# Mutations in a nanobody designed against a bacterial plasmid stabilization protein

The target was a bacterial plasmid stabilization protein.

Target sequence: MKIIILAVAEQELAEAILYYNSECPGLGYELALETKESLVRINSFPDAWPPFSRTTRRCLVNRFPYGILYRKNEDEIIVYGIMHLKRNPENWSKRLKEYLSERKD

Starting nanobody, numbered sequentially along the chain: QVQLVESGGGVVQPGRSLRLSCAASGFTSGIRILGWYRQAPGKQRELVAYIITGVGAIRYADSVKGRFTISRDNSKNTMYLQMNSLKPEDTAVYYCARSDIADVDNDYWGQGTQVTVSS

Modelled complex:
Amino acid sequence: MKIIILAVAEQELAEAILYYNSECPGLGYELALETKESLVRINSFPDAWPPFSRTTRRCLVNRFPYGILYRKNEDEIIVYGIMHLKRNPENWSKRLKEYLSERKD
Amino acid sequence: QVQLVESGGGVVQPGRSLRLSCAASGFTSGIRILGWYRQAPGKQRELVAYIITGVGAIRYADSVKGRFTISRDNSKNTMYLQMNSLKPEDTAVYYCARSDIADVDNDYWGQGTQVTVSS
Repeated sequence: MKIIILAVAEQELAEAILYYNSECPGLGYELALETKESLVRINSFPDAWPPFSRTTRRCLVNRFPYGILYRKNEDEIIVYGIMHLKRNPENWSKRLKEYLSERKD
Repeated sequence: QVQLVESGGGVVQPGRSLRLSCAASGFTSGIRILGWYRQAPGKQRELVAYIITGVGAIRYADSVKGRFTISRDNSKNTMYLQMNSLKPEDTAVYYCARSDIADVDNDYWGQGTQVTVSS
């Protein structure tokens, strides 16, 4: 199954990596690895994680207070957020809508 | 398909320098962990240095800090390890490695290049 990480979610991950590296050298590297491990789990069991909305789910990142927000769409997993658990994306559906509308068949 | 090819290893005297290169093919965009690892005979493979792309974060093992520099040239799709002030304990096979965050099925490793530091 193909993993697509939206630019806004990649930026969120990049910011989290920078934050944890500023807290402790090397900690952002560990966050990146744990994030990939959570993506492995999503890819293996895409329907196993708690619903976040009607069509989306959230899988937690181990050891860090972050969640991966995603939608399974045909043969793809679209990651639309990688953010701190105390944050909710106010415009999460807009991220997905804009991505889907920009694709051409 | 991503392929990694190391070069630049050799035999050098203590205190000298070497520059290792890792040529990559099959580019993708996004956050990637690019790293150099080494394995001396009878020892476990250890991380030497890494870059997290998209972020620009760089880290070195304590044993090489101040002597080694990791860098990359995006126009040539190549990562480098500049190794200065080489010591006999730096003798090892050096590997480049790449882990793409979105590529959940693969981590990529080169075949390795030998670095020997001796008189």

All structures and binding changes described here were predicted by computation, and none was measured.

## Isoleucine 101 to glutamate

Mutating isoleucine 101 to glutamate in CDR3 sharply decreased predicted affinity. The isoleucine had rested against target Ala32, whereas the variant could not be placed reliably on the target. Burying a charge at a nonpolar contact was the likely cost, and the starting design remained the baseline.

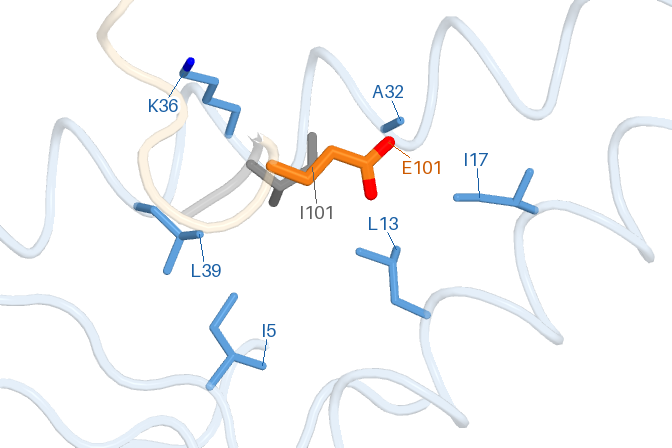
Isoleucine 101 (gray) to glutamate (orange), overlaid on the earlier pose, with target residues (blue) including Leu13, Ala32 and Lys36. Dashes in these pictures mark polar contacts in a single prediction; the text counts only contacts that most of the models share.

## Arginine 32 to glycine and aspartate 105 to tyrosine

Together, arginine 32 to glycine in CDR1 and aspartate 105 to tyrosine in CDR3 were predicted to boost binding, and both entered the baseline. Position 32 had no stable target contact before or after. Asp105 had only grazed target Asn43, while Tyr105 hydrogen-bonded to it and to the backbone of target Met1. Binder Ile31 and Ile101 also gained contacts with target Glu10 and Lys36, respectively. This step could not show which mutation was responsible.

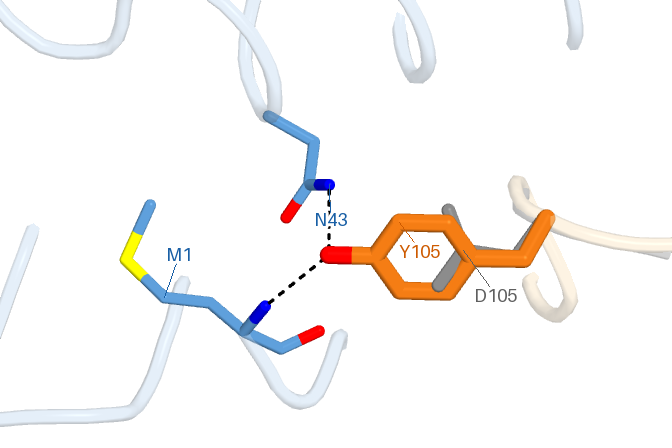
Aspartate 105 to tyrosine, with target Met1 and Asn43.

## Alanine 102 to serine

Alanine 102 to serine in CDR3 left predicted affinity about the same and was not kept. Alanine had packed against target Ile3 and Ile5, and serine retained only Ile5. Binder Ile101 also lost its contact with target Lys36, without evident cost.

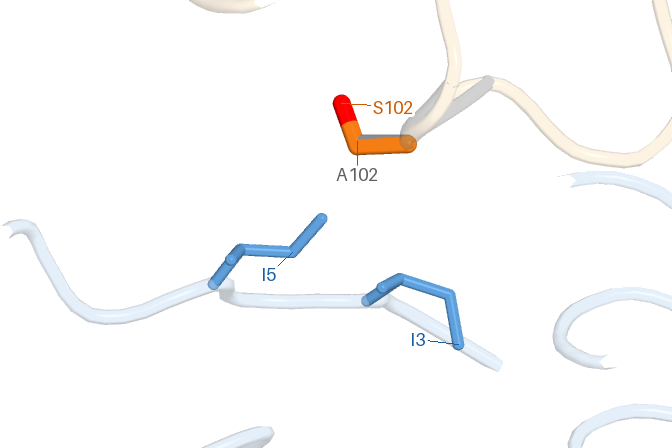
Alanine 102 to serine, with target Ile3 and Ile5.

## Serine 99 to phenylalanine

Predicted affinity increased with serine 99 to phenylalanine in CDR3, which was carried forward. A hydrogen bond to target Lys36 gave way to a marginal contact, while binder framework residue Leu47 came to rest against target Tyr29. The local contacts did not explain the gain, which may have been indirect.

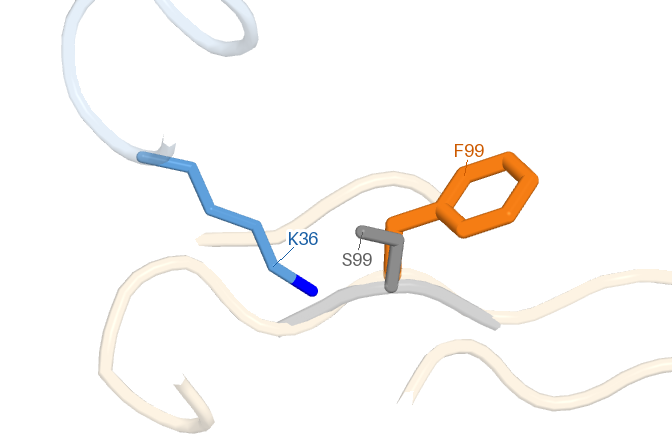
Serine 99 to phenylalanine, beside target Lys36.

## Alanine 57 to isoleucine

The variant with alanine 57 to isoleucine in CDR2 was superior by the score and became the baseline. Alanine had scarcely reached target Asn21, but isoleucine packed against both Leu18 and Asn21, and binder Ile52 gained a contact with target Gly28. The larger aliphatic side chain probably covered helix surface that a methyl group had left open.

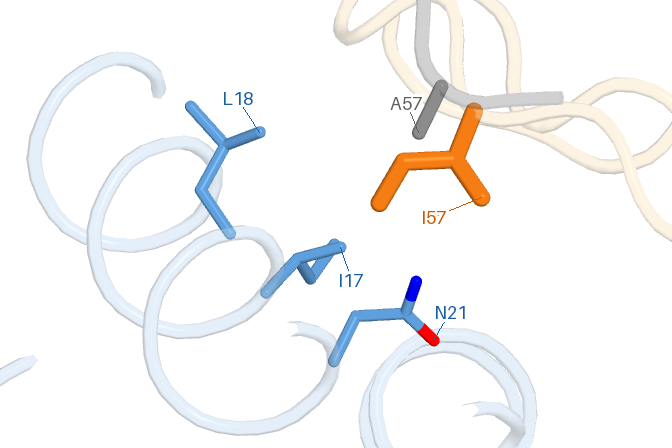
Alanine 57 to isoleucine, with target Ile17, Leu18 and Asn21.

## Arginine 59 to glutamine

Arginine 59 to glutamine in CDR2 made little difference to predicted affinity, so the baseline stood. Arginine had lain against the target loop at Pro25 and Gly26, whereas glutamine only brushed these residues and Asn21. Neither the positive charge nor the closer packing appeared essential.

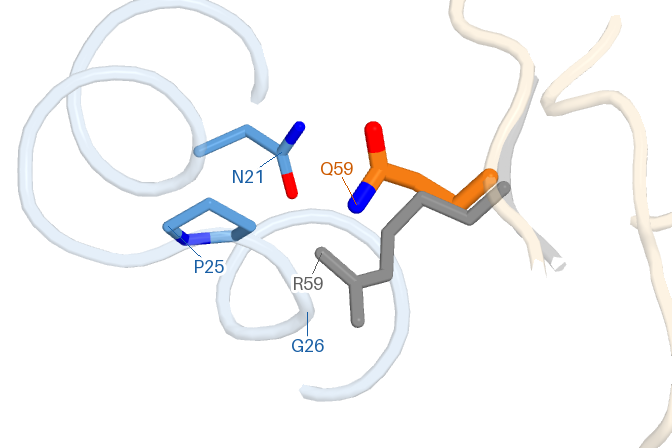
Arginine 59 to glutamine, with target Asn21, Pro25 and Gly26.

## Valine 104 to phenylalanine

Valine 104 to phenylalanine in CDR3 was predicted to diminish binding greatly and was discarded. Valine had sat among target Ile3, Leu39, Val40 and Asn43. Phenylalanine kept these neighbours and added Lys36, but binder Val55 lost target Ile17 and binder Ile101 lost target Lys36. The ring was probably too bulky for this largely hydrophobic site and shifted the rest of the interface.

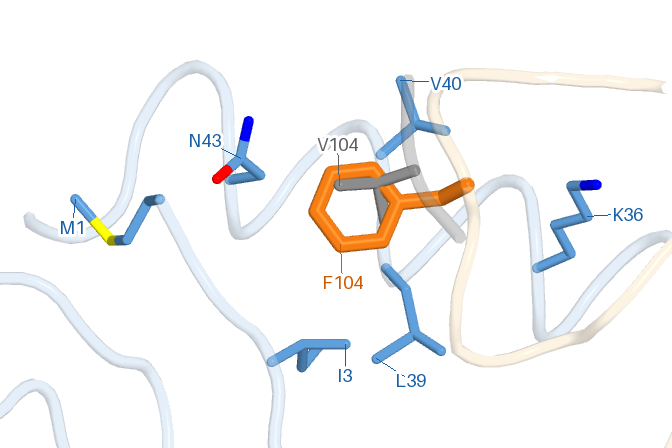
Valine 104 to phenylalanine, among target Ile3, Lys36, Leu39, Val40 and Asn43.

## Isoleucine 33 to aspartate

Predicted affinity was far lower after mutating isoleucine 33 to aspartate in CDR1, and isoleucine was retained. It had packed against target Tyr29 and Leu33, while the variant yielded no dependable binding arrangement. A short, charged side chain presumably could neither cover this hydrophobic patch nor shed its water cheaply.

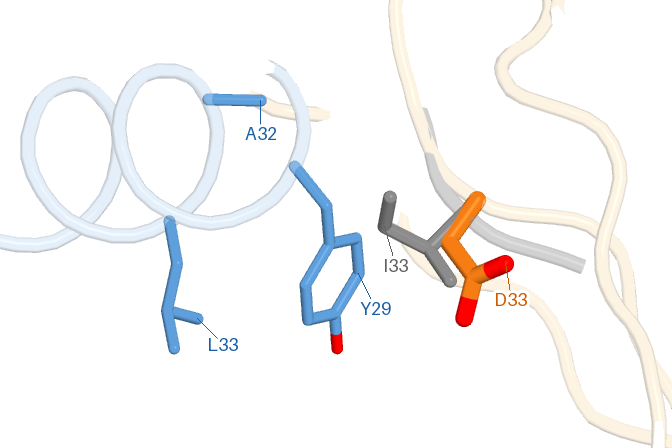
Isoleucine 33 to aspartate, with target Tyr29, Ala32 and Leu33.

## Tyrosine 105 to aspartate

Reverting tyrosine 105 to aspartate left predicted affinity essentially unchanged, and tyrosine stayed in the baseline. The hydrogen bonds to target Met1 and Asn43 disappeared, leaving a faint contact with Asn43. These bonds therefore seemed to contribute little. The earlier paired gain may have owed more to binder Gly32, although that mutation was never tested alone and the baseline had since changed.

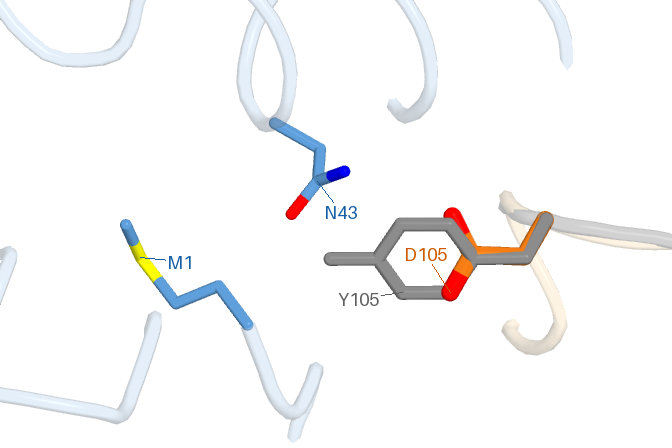
Tyrosine 105 to aspartate, with target Met1 and Asn43.

## Alanine 102 to valine

Alanine 102 to valine was comparable to the baseline by the score and was not adopted. In this baseline, alanine only skimmed target Ile3 and Ile5. Valine packed against both, but the added nonpolar contact with the strand brought no evident benefit.

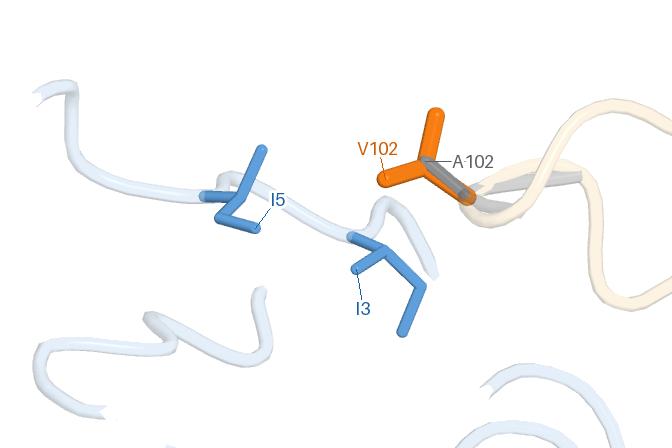
Alanine 102 to valine, with target Ile3 and Ile5.

## Tyrosine 105 to glutamine

Predicted affinity held steady with tyrosine 105 to glutamine, which was not kept. Glutamine made only glancing contact with target Met1 and Asn43, again suggesting that the hydrogen bonds of tyrosine were dispensable.

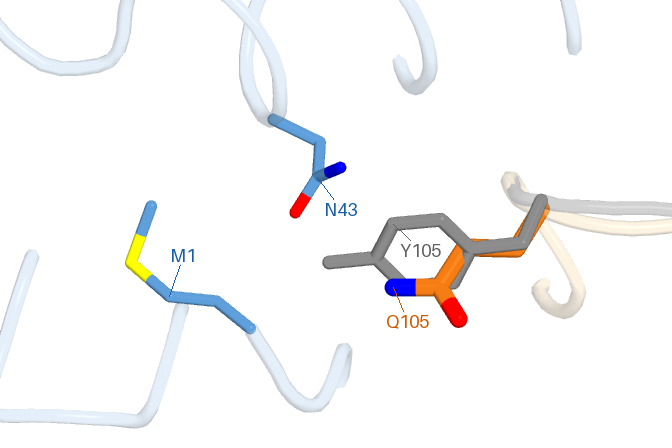
Tyrosine 105 to glutamine, with target Met1 and Asn43.

## Arginine 59 to lysine

Arginine 59 to lysine had no clear effect on predicted affinity, and arginine remained. Lysine preserved the charge and the packing against target Pro25 and Gly26, although binder Leu47 lost contact with target Tyr29. Like the glutamine step, this pointed to a tolerant position.

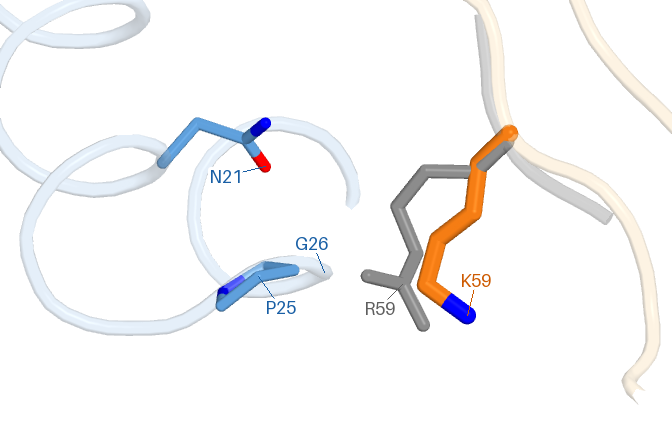
Arginine 59 to lysine, with target Asn21, Pro25 and Gly26.

## Asparagine 106 to leucine

Mutating asparagine 106 to leucine in CDR3 decreased predicted affinity, leaving the baseline as it was. A backbone hydrogen bond between Asn106 and target Lys36 was lost, and leucine hardly met that residue. Asparagine may have supported a loop shape that allowed the bond to form.

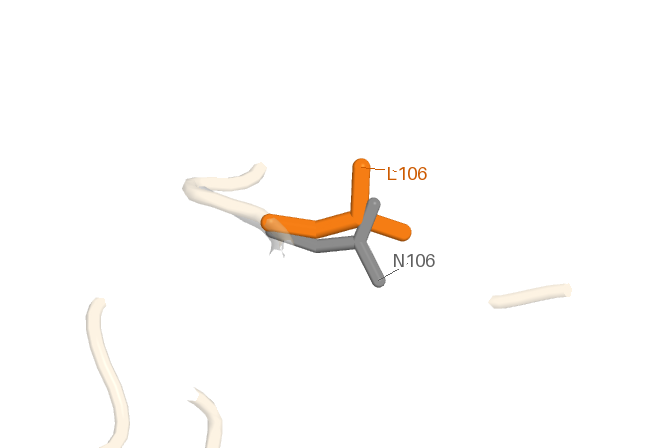
Asparagine 106 to leucine, with no target residue near enough to be drawn.

## Valine 104 to tyrosine

Valine 104 to tyrosine was far inferior by the score and was dropped. Tyrosine kept the packing partners of valine and added hydrogen bonds with target Met1, Lys36 and Asn43. However, binder Val55 lost target Ile17, and binder Tyr105 lost its bond to the target Met1 backbone. As with phenylalanine, excess bulk was the likely cause, and the new polar contacts did not compensate.

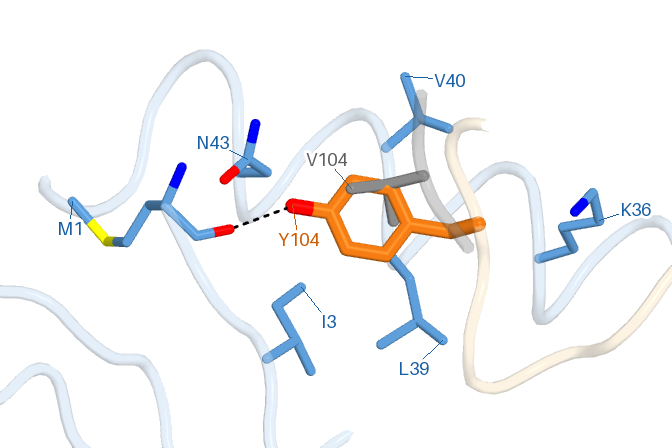
Valine 104 to tyrosine, among target Met1, Ile3, Lys36, Leu39, Val40 and Asn43.

## Tyrosine 50 to isoleucine and isoleucine 101 to glutamine

Combining tyrosine 50 to isoleucine in CDR2 with isoleucine 101 to glutamine in CDR3 was predicted to diminish binding, and neither was kept. Position 50 still contacted target Tyr29. Ile101 had packed against target Leu13, Ala32 and Lys36; glutamine gave up the Ala32 packing and hydrogen-bonded to the backbone of Ala32 and Lys36. Elsewhere, binder Arg59 lost target Pro25, and binder Asn106 lost its bond to target Lys36. A nonpolar preference at position 101 would fit the glutamate result too, but the two mutations were not separated.

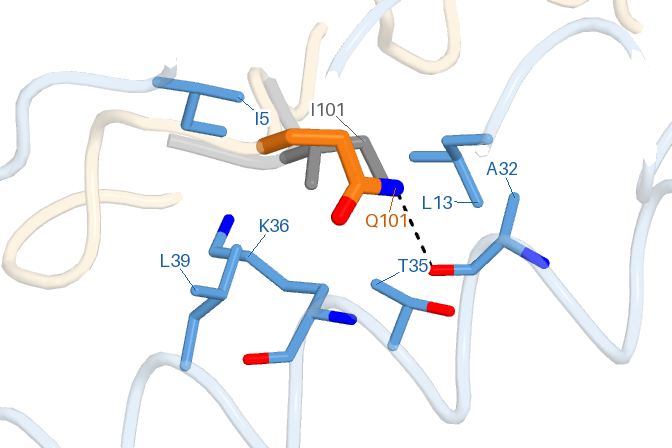
Isoleucine 101 to glutamine, with target residues including Leu13, Ala32 and Lys36.

## Isoleucine 57 to phenylalanine

Predicted affinity was lower with isoleucine 57 to phenylalanine, so isoleucine stayed. The ring kept target Asn21 but lost Leu18, and binder Ile52 no longer packed against target Gly28 and Tyr29. Since isoleucine had also outperformed alanine, shape appeared to matter more here than sheer size.

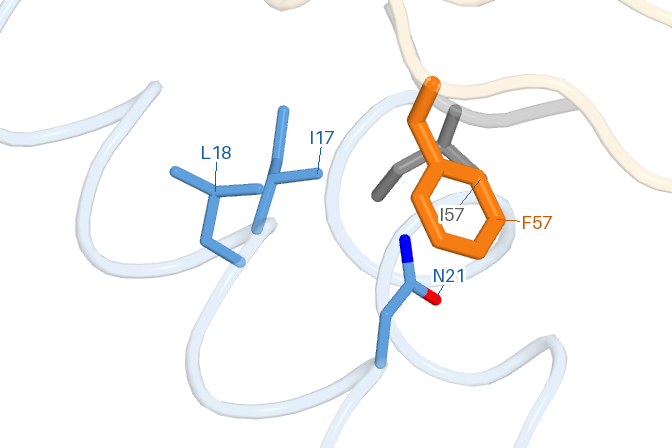
Isoleucine 57 to phenylalanine, with target Ile17, Leu18 and Asn21.

## Alanine 102 to serine in the later baseline

Alanine 102 to serine, now alongside binder Phe99 and Ile57, again left predicted affinity about level and was not adopted. Serine met target Ile3 and Ile5 more closely than alanine did, to no apparent advantage.

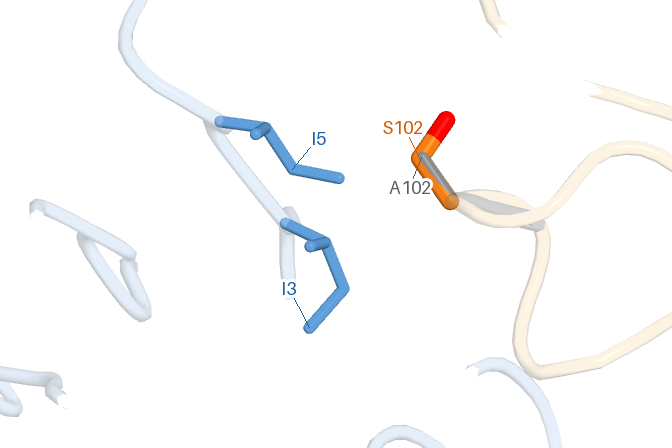
Alanine 102 to serine, beside target Ile3 and Ile5.

## Glycine 30 to aspartate and alanine 102 to valine

Glycine 30 to aspartate in CDR1, paired with alanine 102 to valine, decreased predicted affinity, and the pair was discarded. Glycine had lightly touched target Glu10, and aspartate placed a second negative charge close to it. Val102 again packed against target Ile3 and Ile5, while binder Val55 lost target Ile17. Because valine alone had been neutral in the same baseline, Asp30 was the probable cause, plausibly through charge repulsion.

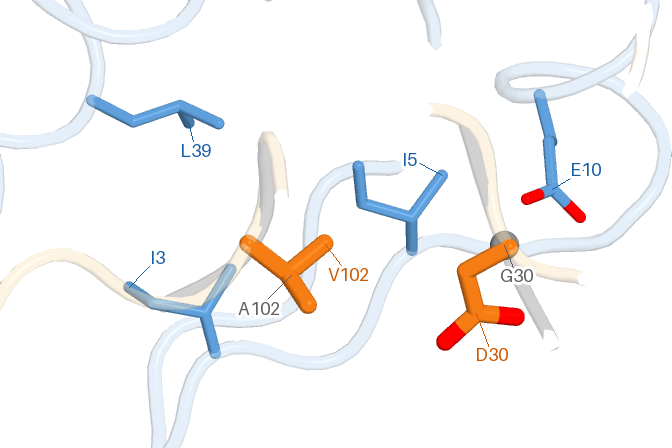
Glycine 30 to aspartate and alanine 102 to valine, with target Ile3, Ile5, Glu10 and Leu39.

## The resulting design

The best design carried arginine 32 to glycine, alanine 57 to isoleucine, serine 99 to phenylalanine and aspartate 105 to tyrosine. Its predicted affinity was far higher than that of the starting nanobody, and its interface was modelled with confidence.

Final sequence: QVQLVESGGGVVQPGRSLRLSCAASGFTSGIGILGWYRQAPGKQRELVAYIITGVGIIRYADSVKGRFTISRDNSKNTMYLQMNSLKPEDTAVYYCARFDIADVYNDYWGQGTQVTVSS

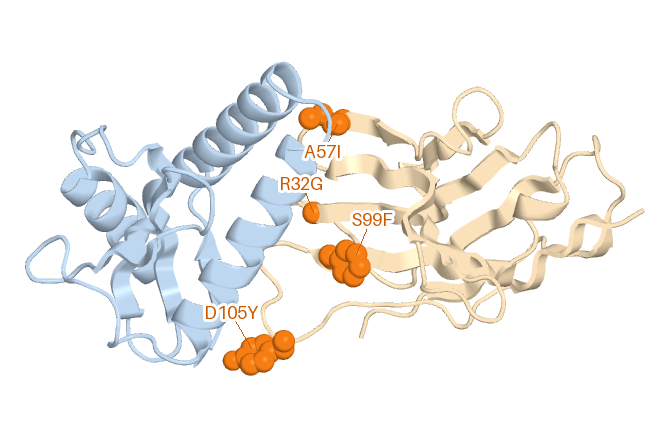
The final complex, with the target in pale blue, the binder in pale orange and the mutated side chains as orange spheres.

## What the predictions favored

The predictions favored moderately sized aliphatic side chains against the target helices. Binder Ile33 covered target Tyr29 and Leu33, Ile57 met target Leu18 and Asn21, Ile101 lay against target Leu13, Ala32 and Lys36, and Val104 fitted among target Ile3, Leu39, Val40 and Asn43.

Two target residues were central to the modelled interface. Tyr29 was also surrounded by binder Tyr37, Leu47, Tyr50 and Ile52. Lys36 formed a salt bridge with binder Asp107 and backbone hydrogen bonds with binder Asp100, Asp103 and Asn106. Of these partners, only Asn106 was mutated alone, and it was preferred to leucine.

Elsewhere in the binder, phenylalanine was favored over serine at 99, and possibly glycine over arginine at 32, despite little direct contact. Positions 59, 102 and 105 tolerated every single mutation tried. The predictions argued against acidic side chains at 33 and 101, aromatic rings at 57 and especially 104, and probably a negative charge at 30, next to target Glu10.